Antibody variants against a Hyphomicrobiales carrier domain-containing protein

The site on this carrier domain-containing protein from Hyphomicrobiales sets acidic and basic side chains beside valines and exposed loop backbone. An antibody Fv must cover this mixed surface while compensating polar groups for the water they lose. All structures and outcomes here are computed predictions, plausible but untested by experiment.

Target: MGDLNADEAVLVKRLVEIIATEGLVHPQRLDPGASLEADLGLSLDDLTLIGNAVEREFDCDMVPDDEMEACRSVRQLVDLIVGRIAAKSASEPSQGGGFGKPPG

Starting design: VH: QVQLQQSGPRLVRPSQTLSLTCAISGDSISSSGVDWSWIRQSPSRGLEWLGRTFYSSRWQNEYAVSVKSRITVNPDTSRNQFTLQLNSVTPEDTALYYCARLLDDGGAGAFDYWGQGTLVTVSS VL: QSALTQPASVSGSPGQSITISCTGTSSDIGGYNSVTWYQQHPDKAPKVLLYFVSNRASGVSSRFSGSKSGNTASLTISGLQAEDQADYHCSSADGFTAEVFGGGTKLTVL

Predicted structure:
Amino acid sequence: MGDLNADEAVLVKRLVEIIATEGLVHPQRLDPGASLEADLGLSLDDLTLIGNAVEREFDCDMVPDDEMEACRSVRQLVDLIVGRIAAKSASEPSQGGGFGKPPG
Amino acid sequence: QVQLQQSGPRLVRPSQTLSLTCAISGDSISSSGVDWSWIRQSPSRGLEWLGRTFYSSRWQNEYAVSVKSRITVNPDTSRNQFTLQLNSVTPEDTALYYCARLLDDGGAGAFDYWGQGTLVTVSS
Amino acid sequence: QSALTQPASVSGSPGQSITISCTGTSSDIGGYNSVTWYQQHPDKAPKVLLYFVSNRASGVSSRFSGSKSGNTASLTISGLQAEDQADYHCSSADGFTAEVFGGGTKLTVL
């Protein structure tokens, strides 16, 4: 869990950069509680571009549009993408970072 | 109507594991857009967020740095509940423990439903 | 000890305005607008007053307002009433994934 949390922090930082770049949003506005549409003005097309950039960078299966469109906040979008990347990584090694009782 | 019902022992001895359970009714532990947290309150430290579990593509956890080495929060989807385990407790862990739901409805993240609270005393 | 600093107590008379501060760092209050204020009456769980710095929760009086400048968030209660006597807590995102609370402020209405 500790090692996964450190890797997760690096991943979250990179995802925030991708969102800022593809969404043309100033990084300081990317607040975990910020609304994707109401606060940041991100359209469904912007979410598609973000998803495409994530797929290219992490070589993961594309997140379905309906799951992306259901996200309302920056944190929800980040959590969805982190979960997808972690699920892909887990298909090769054991399930190291999920629920259960991993070492601290 | 969402309700959070807590259970667990109220007295724990130093060095043991504090274990609490939060049962959810009126909502699903797997609901999107919500996180399930443990928060404690003491006169000396006030409210202190300890950690959360949530489902987004997979079950995920986030823990406060201050307790990260000792805490586990586990979902139990079959019983629609989640648990807190805090290892190696000391008297400093004496507090009123709450479970709470964080509703993240597009920038409105707030703890909108709370359990009844469980006062846990860590003492010999 | 809490990561966010609030005064231990504040008092005011009915009809007055009071302000409760909540000071953090650039890693929480200074870096994020995910800032929430809670009211807690004795023997009850906290209740949301304001979220995202200044948005009022449903059913919360317009007497409650919030703001933020630099590393300090503020809750202002105008037209103070006896029922406002309670504990008040602030919270913030702490980094992108964590939460932090203030130590709490006891408001006494004289």

Numbering is sequential along each chain. Antibody residues are marked heavy-chain or light-chain, and all others belong to the target. Each round is compared with the working design, the best so far.

Round 1 combines light-chain F52N+F96H. The first phenylalanine, in CDR-L2, rests against D31, G33 and A34; the second, in CDR-L3, contacts V12, V16, D31, P32, V74 and V78. The variant scores far below the starting design and cannot be placed reliably on the target. Polar replacements probably sacrifice nonpolar contact, though neither change can be blamed alone.

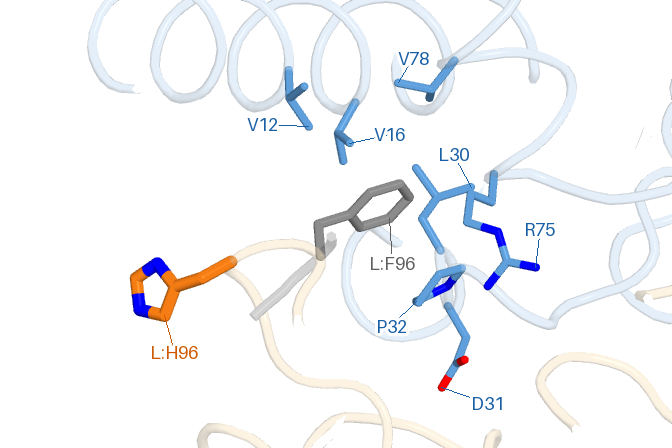
Light-chain F96H is overlaid on the earlier pose, with the old side chain gray, the new one orange and target residues, including V12, V16, P32 and V78, blue. These views use one predicted model apiece and draw its polar contacts as dashes; the discussion ignores those that don't recur across predictions.

Round 2 makes light-chain N33H in CDR-L1, where the asparagine's backbone hydrogen-bonds to D31. The change is predicted to diminish binding. No dependable pose emerges, and a backbone contact does not readily explain a side-chain preference.

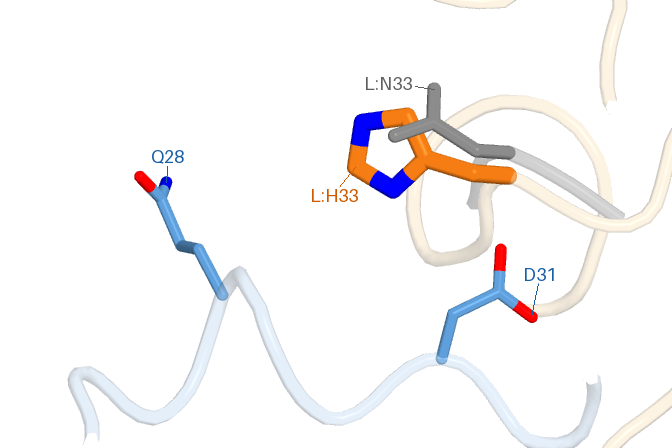
Light-chain N33H is shown with target Q28 and D31.

In round 3, heavy-chain S56L replaces a CDR-H2 serine that hydrogen-bonds to the L80 backbone. It is predicted to be neutral and is not kept. Leucine lies against C71, Q76, D79 and L80, perhaps offsetting the loss of both the serine's bond and one from heavy-chain Q60 to the D79 backbone.

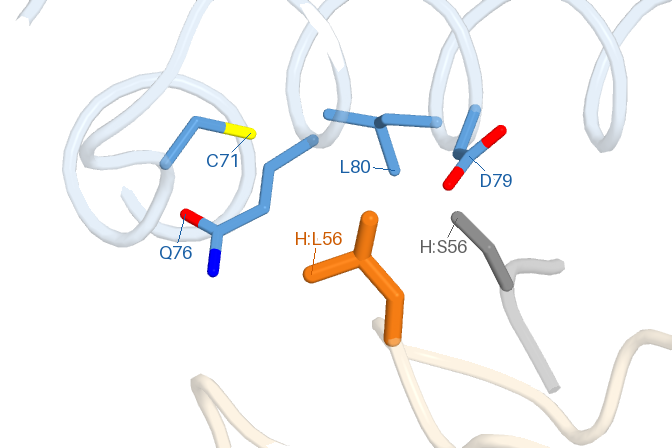
Heavy-chain S56L is shown with target C71, Q76, D79 and L80.

Round 4 tests heavy-chain A110G, at a CDR-H3 position without persistent target contact. The variant ranks about level and is set aside. The pose shifts, but glycine likewise makes no lasting contact, which may explain the indifference.

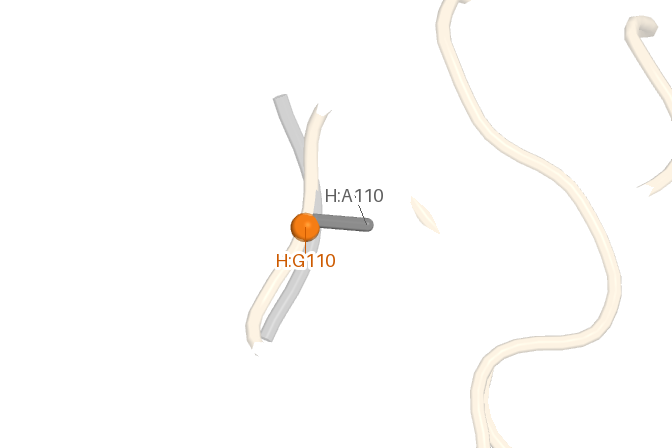
Heavy-chain A110G is shown with no target residue close enough to draw.

Round 5 introduces heavy-chain G33Y in CDR-H1, where glycine only grazes Q76. The variant is predicted to bind more tightly and becomes the working design. Tyrosine lies against A70, R72 and Q76 and hydrogen-bonds to the A70 backbone, apparently filling unused space while satisfying its hydroxyl.

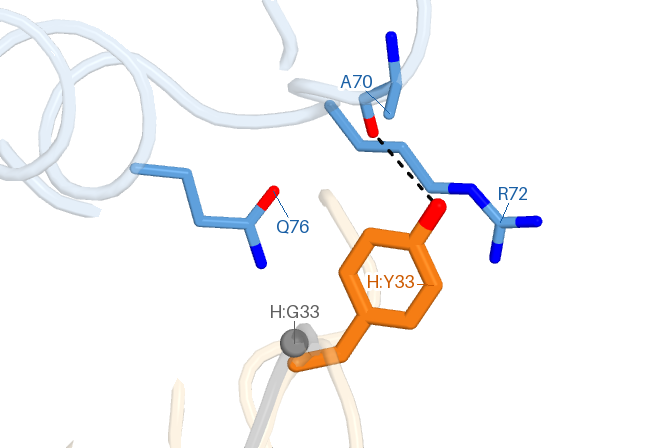
Heavy-chain G33Y is shown with target A70, R72 and Q76.

In round 6, heavy-chain D105K replaces a CDR-H3 aspartate that forms a salt bridge with R72. It ranks far worse, with no reliable pose. Lysine probably turns attraction to the arginine into repulsion.

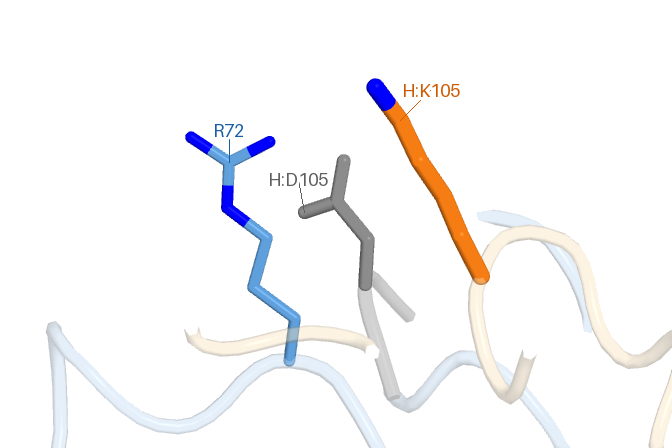
Heavy-chain D105K is shown with target R72.

Round 7 makes the adjacent change heavy-chain D104F. This aspartate hydrogen-bonds to S73 and, through its backbone, to Q76. The change is predicted to be strongly deleterious, leaving the complex uncertain. A bulky ring without hydrogen-bonding groups likely suits this polar spot poorly.

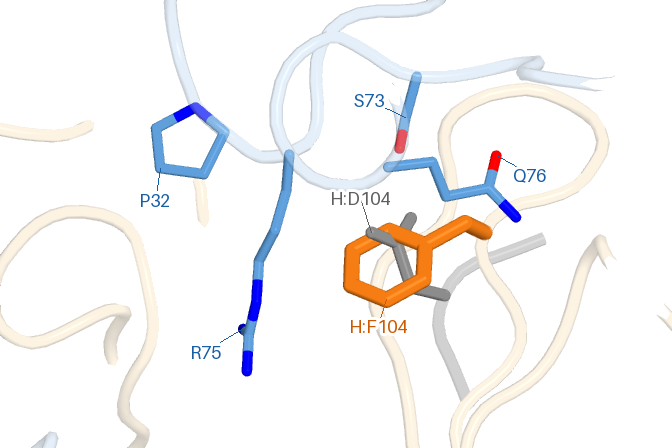
Heavy-chain D104F is shown with target P32, S73, R75 and Q76.

Round 8 tests heavy-chain A108L in CDR-H3, where alanine shares a backbone-to-backbone hydrogen bond with target G33. It scores about level with the working design and is not retained. Leucine finds no stable partner, but new contacts elsewhere, including a salt bridge from heavy-chain R52 to D79, may compensate.

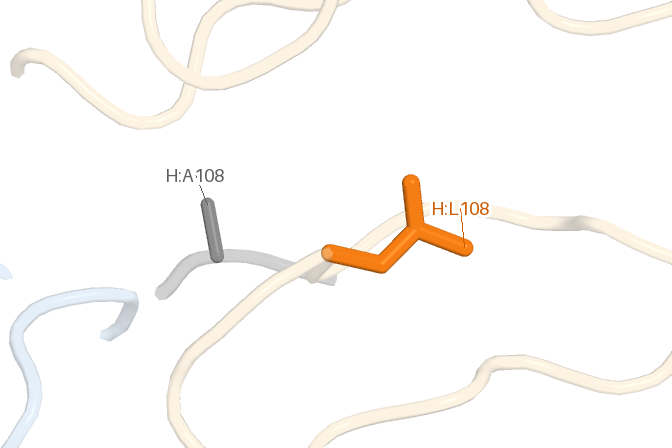
Heavy-chain A108L is shown with the old binder overlaid on the new pose and no target residue in range.

In round 9, heavy-chain R52D replaces a CDR-H2 arginine lying near the similarly charged R75. The variant is predicted to bind much more weakly and has no trustworthy pose. The old contact does not explain this, although aspartate might be repelled by nearby D79.

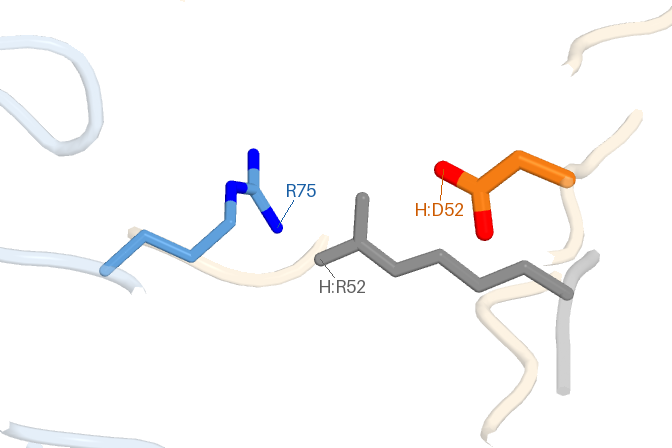
Heavy-chain R52D is shown with target R75.

Round 10 places heavy-chain G107P in CDR-H3, where glycine brushes target G33. It scores below the working design. Proline makes the same marginal contact, so the cost may lie in restricting the loop's backbone.

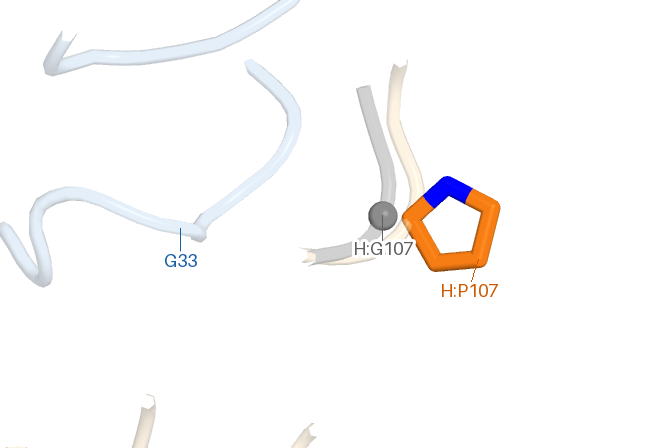
Heavy-chain G107P is shown with target G33.

Round 11 tests light-chain F96V, where the ring now sits among V12, V16, P32, V74, R75 and V78. The change is predicted to diminish binding sharply, and no clear pose results. Valine is nonpolar but probably too small to span this patch.

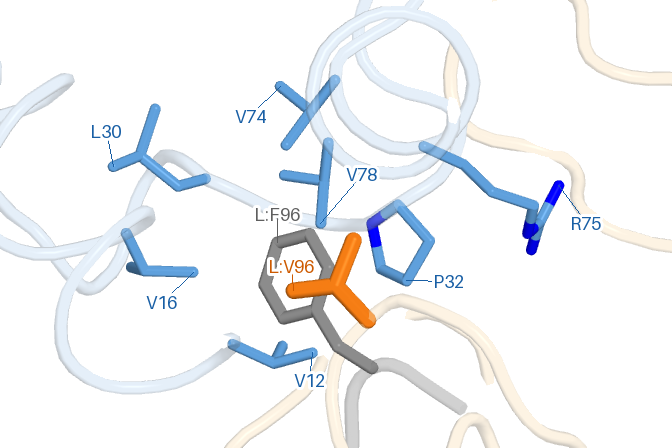
Light-chain F96V is shown with target residues including V12, V16, P32, V74 and V78.

In round 12, heavy-chain S56E replaces the serine that contacts D79 and hydrogen-bonds to the L80 backbone. It ranks worse and cannot be placed with confidence. Since leucine is tolerated here, repulsion from D79 is a likelier cause than size.

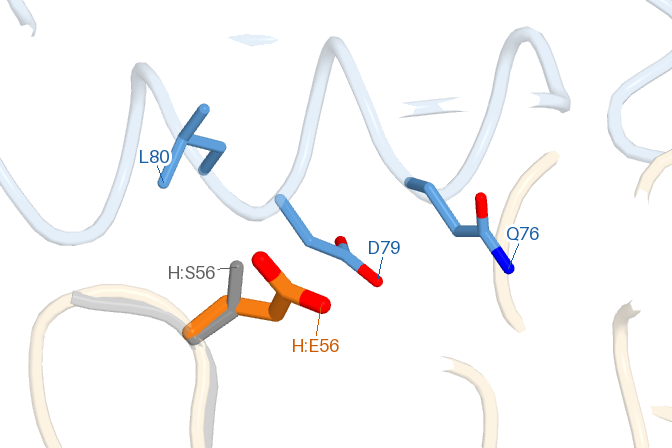
Heavy-chain S56E is shown with target Q76, D79 and L80.

Round 13 makes heavy-chain G106D in CDR-H3, where glycine skims target G33, S35, R72 and S73. The variant scores far below the working design, without a dependable pose. This close approach to the target's loops may not accommodate a charged side chain.

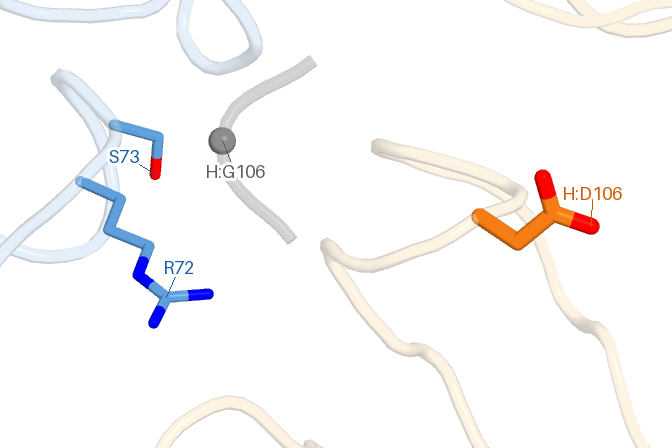
Heavy-chain G106D is overlaid on the earlier pose beside target R72 and S73.

Round 14 combines heavy-chain L102F+G109E in CDR-H3. The leucine only just reaches R75, and the glycine has no consistent contact. The pair is predicted to boost binding greatly and is carried forward. Phenylalanine lies against R75, glutamate grazes target G33, and heavy-chain R52 gains a salt bridge to D79, while heavy-chain S56 loses its contacts. An aromatic face and extra negative charge plausibly suit R75, but their shares cannot be separated.

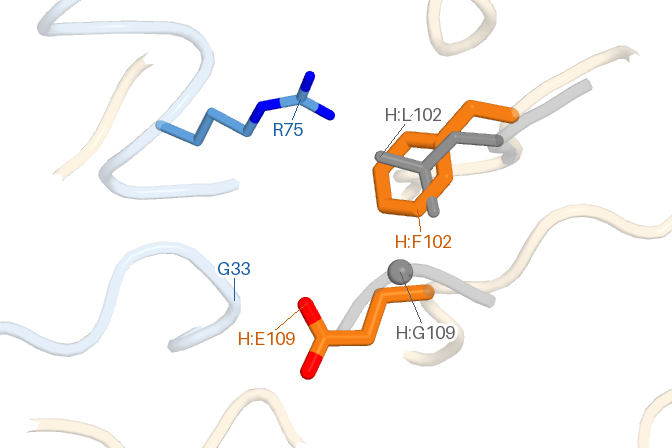
Heavy-chain L102F+G109E is shown with target G33 and R75.

Round 15 pairs heavy-chain G106S+E109L. Both old residues lightly touch target G33, and the glycine also skims S35, R72 and S73. The pair is predicted to be neutral and is not adopted. Serine brushes only G33, while leucine rests against P32, G33 and R75. Both may be tolerated, or their effects may cancel.

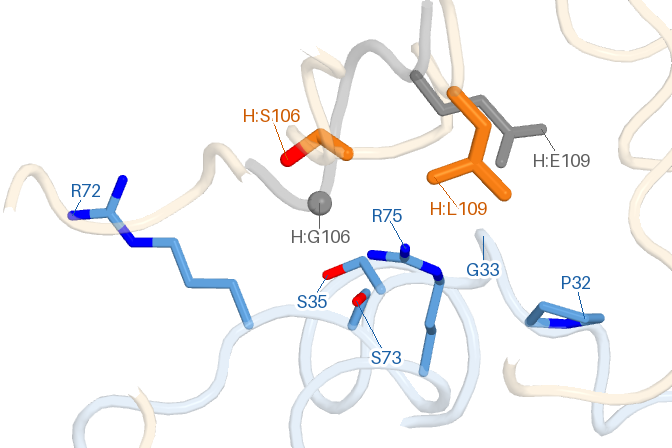
Heavy-chain G106S+E109L is shown with target P32, G33, S35, R72, S73 and R75.

In round 16, heavy-chain F54Y adds a hydroxyl to a CDR-H2 ring that rests on D79. The variant is predicted to bind more weakly. Tyrosine keeps that contact and adds a hydrogen bond to D79, so these contacts leave the decline unexplained, though light-chain F96 does lose touch with L30.

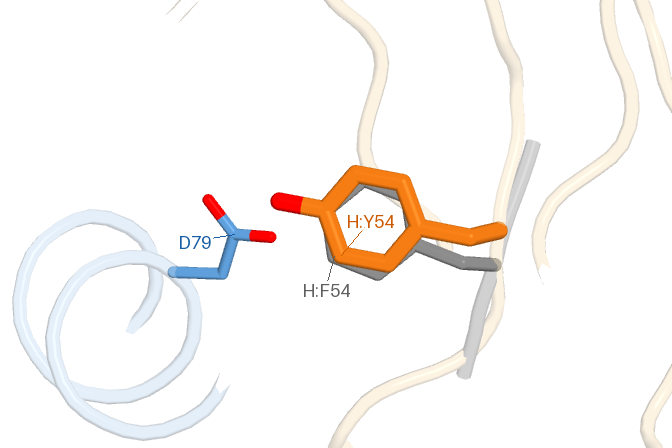
Heavy-chain F54Y is shown with target D79.

Round 17 makes heavy-chain D35Y in CDR-H1, where aspartate sits near the likewise negative D79. The change is predicted to be beneficial and is kept. Tyrosine lies against R75 and D79 and hydrogen-bonds to the latter. Replacing repulsion with these contacts apparently outweighs losing the salt bridge from heavy-chain R52.

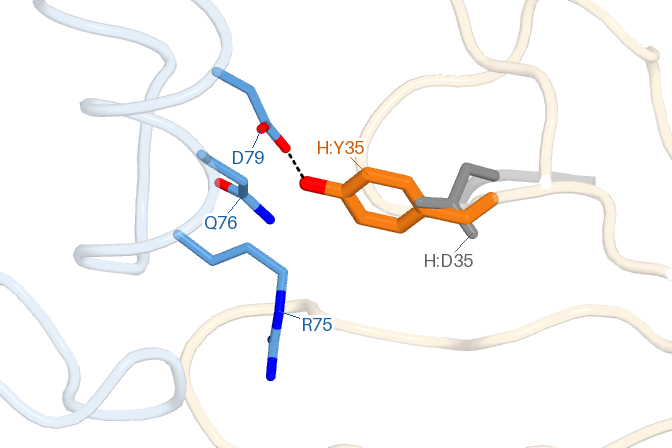
Heavy-chain D35Y is shown with target R75, Q76 and D79.

The best design overall carries heavy-chain G33Y+D35Y+L102F+G109E with an unchanged light chain. It ranks far better than the start, and its interface is modelled with confidence.

Final design: VH: QVQLQQSGPRLVRPSQTLSLTCAISGDSISSSYVYWSWIRQSPSRGLEWLGRTFYSSRWQNEYAVSVKSRITVNPDTSRNQFTLQLNSVTPEDTALYYCARFLDDGGAEAFDYWGQGTLVTVSS VL: QSALTQPASVSGSPGQSITISCTGTSSDIGGYNSVTWYQQHPDKAPKVLLYFVSNRASGVSSRFSGSKSGNTASLTISGLQAEDQADYHCSSADGFTAEVFGGGTKLTVL

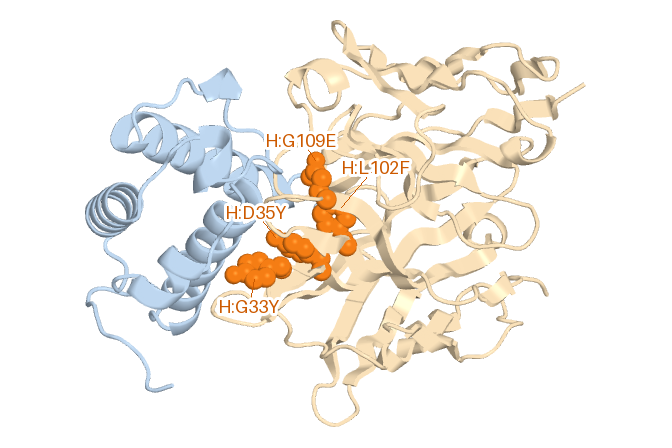
The final complex is shown with the target pale blue, the binder pale orange and side chains that differ from the start as orange spheres.

The predictions favor a binder that surrounds the helical residue R75 with acids and aromatic rings. Heavy-chain D104, heavy-chain E109 and light-chain E99 form salt bridges with it in the final model, while heavy-chain Y35 and F102 lie against it. Tyrosine at heavy-chain 33 extends the interface to A70, R72 and Q76, aspartate at heavy-chain 105 suits R72, and the valine-rich patch prefers a large nonpolar ring at light-chain 96.

Near D79, the predictions favor tyrosine at heavy-chain 35 but phenylalanine at heavy-chain 54, so an added hydrogen bond is no guarantee of improvement. They argue against acids at heavy-chain 35, 52, 56 and 106, lysine at heavy-chain 105, phenylalanine at heavy-chain 104, proline at heavy-chain 107, histidine at light-chain 33, and shrinking light-chain F96 to valine.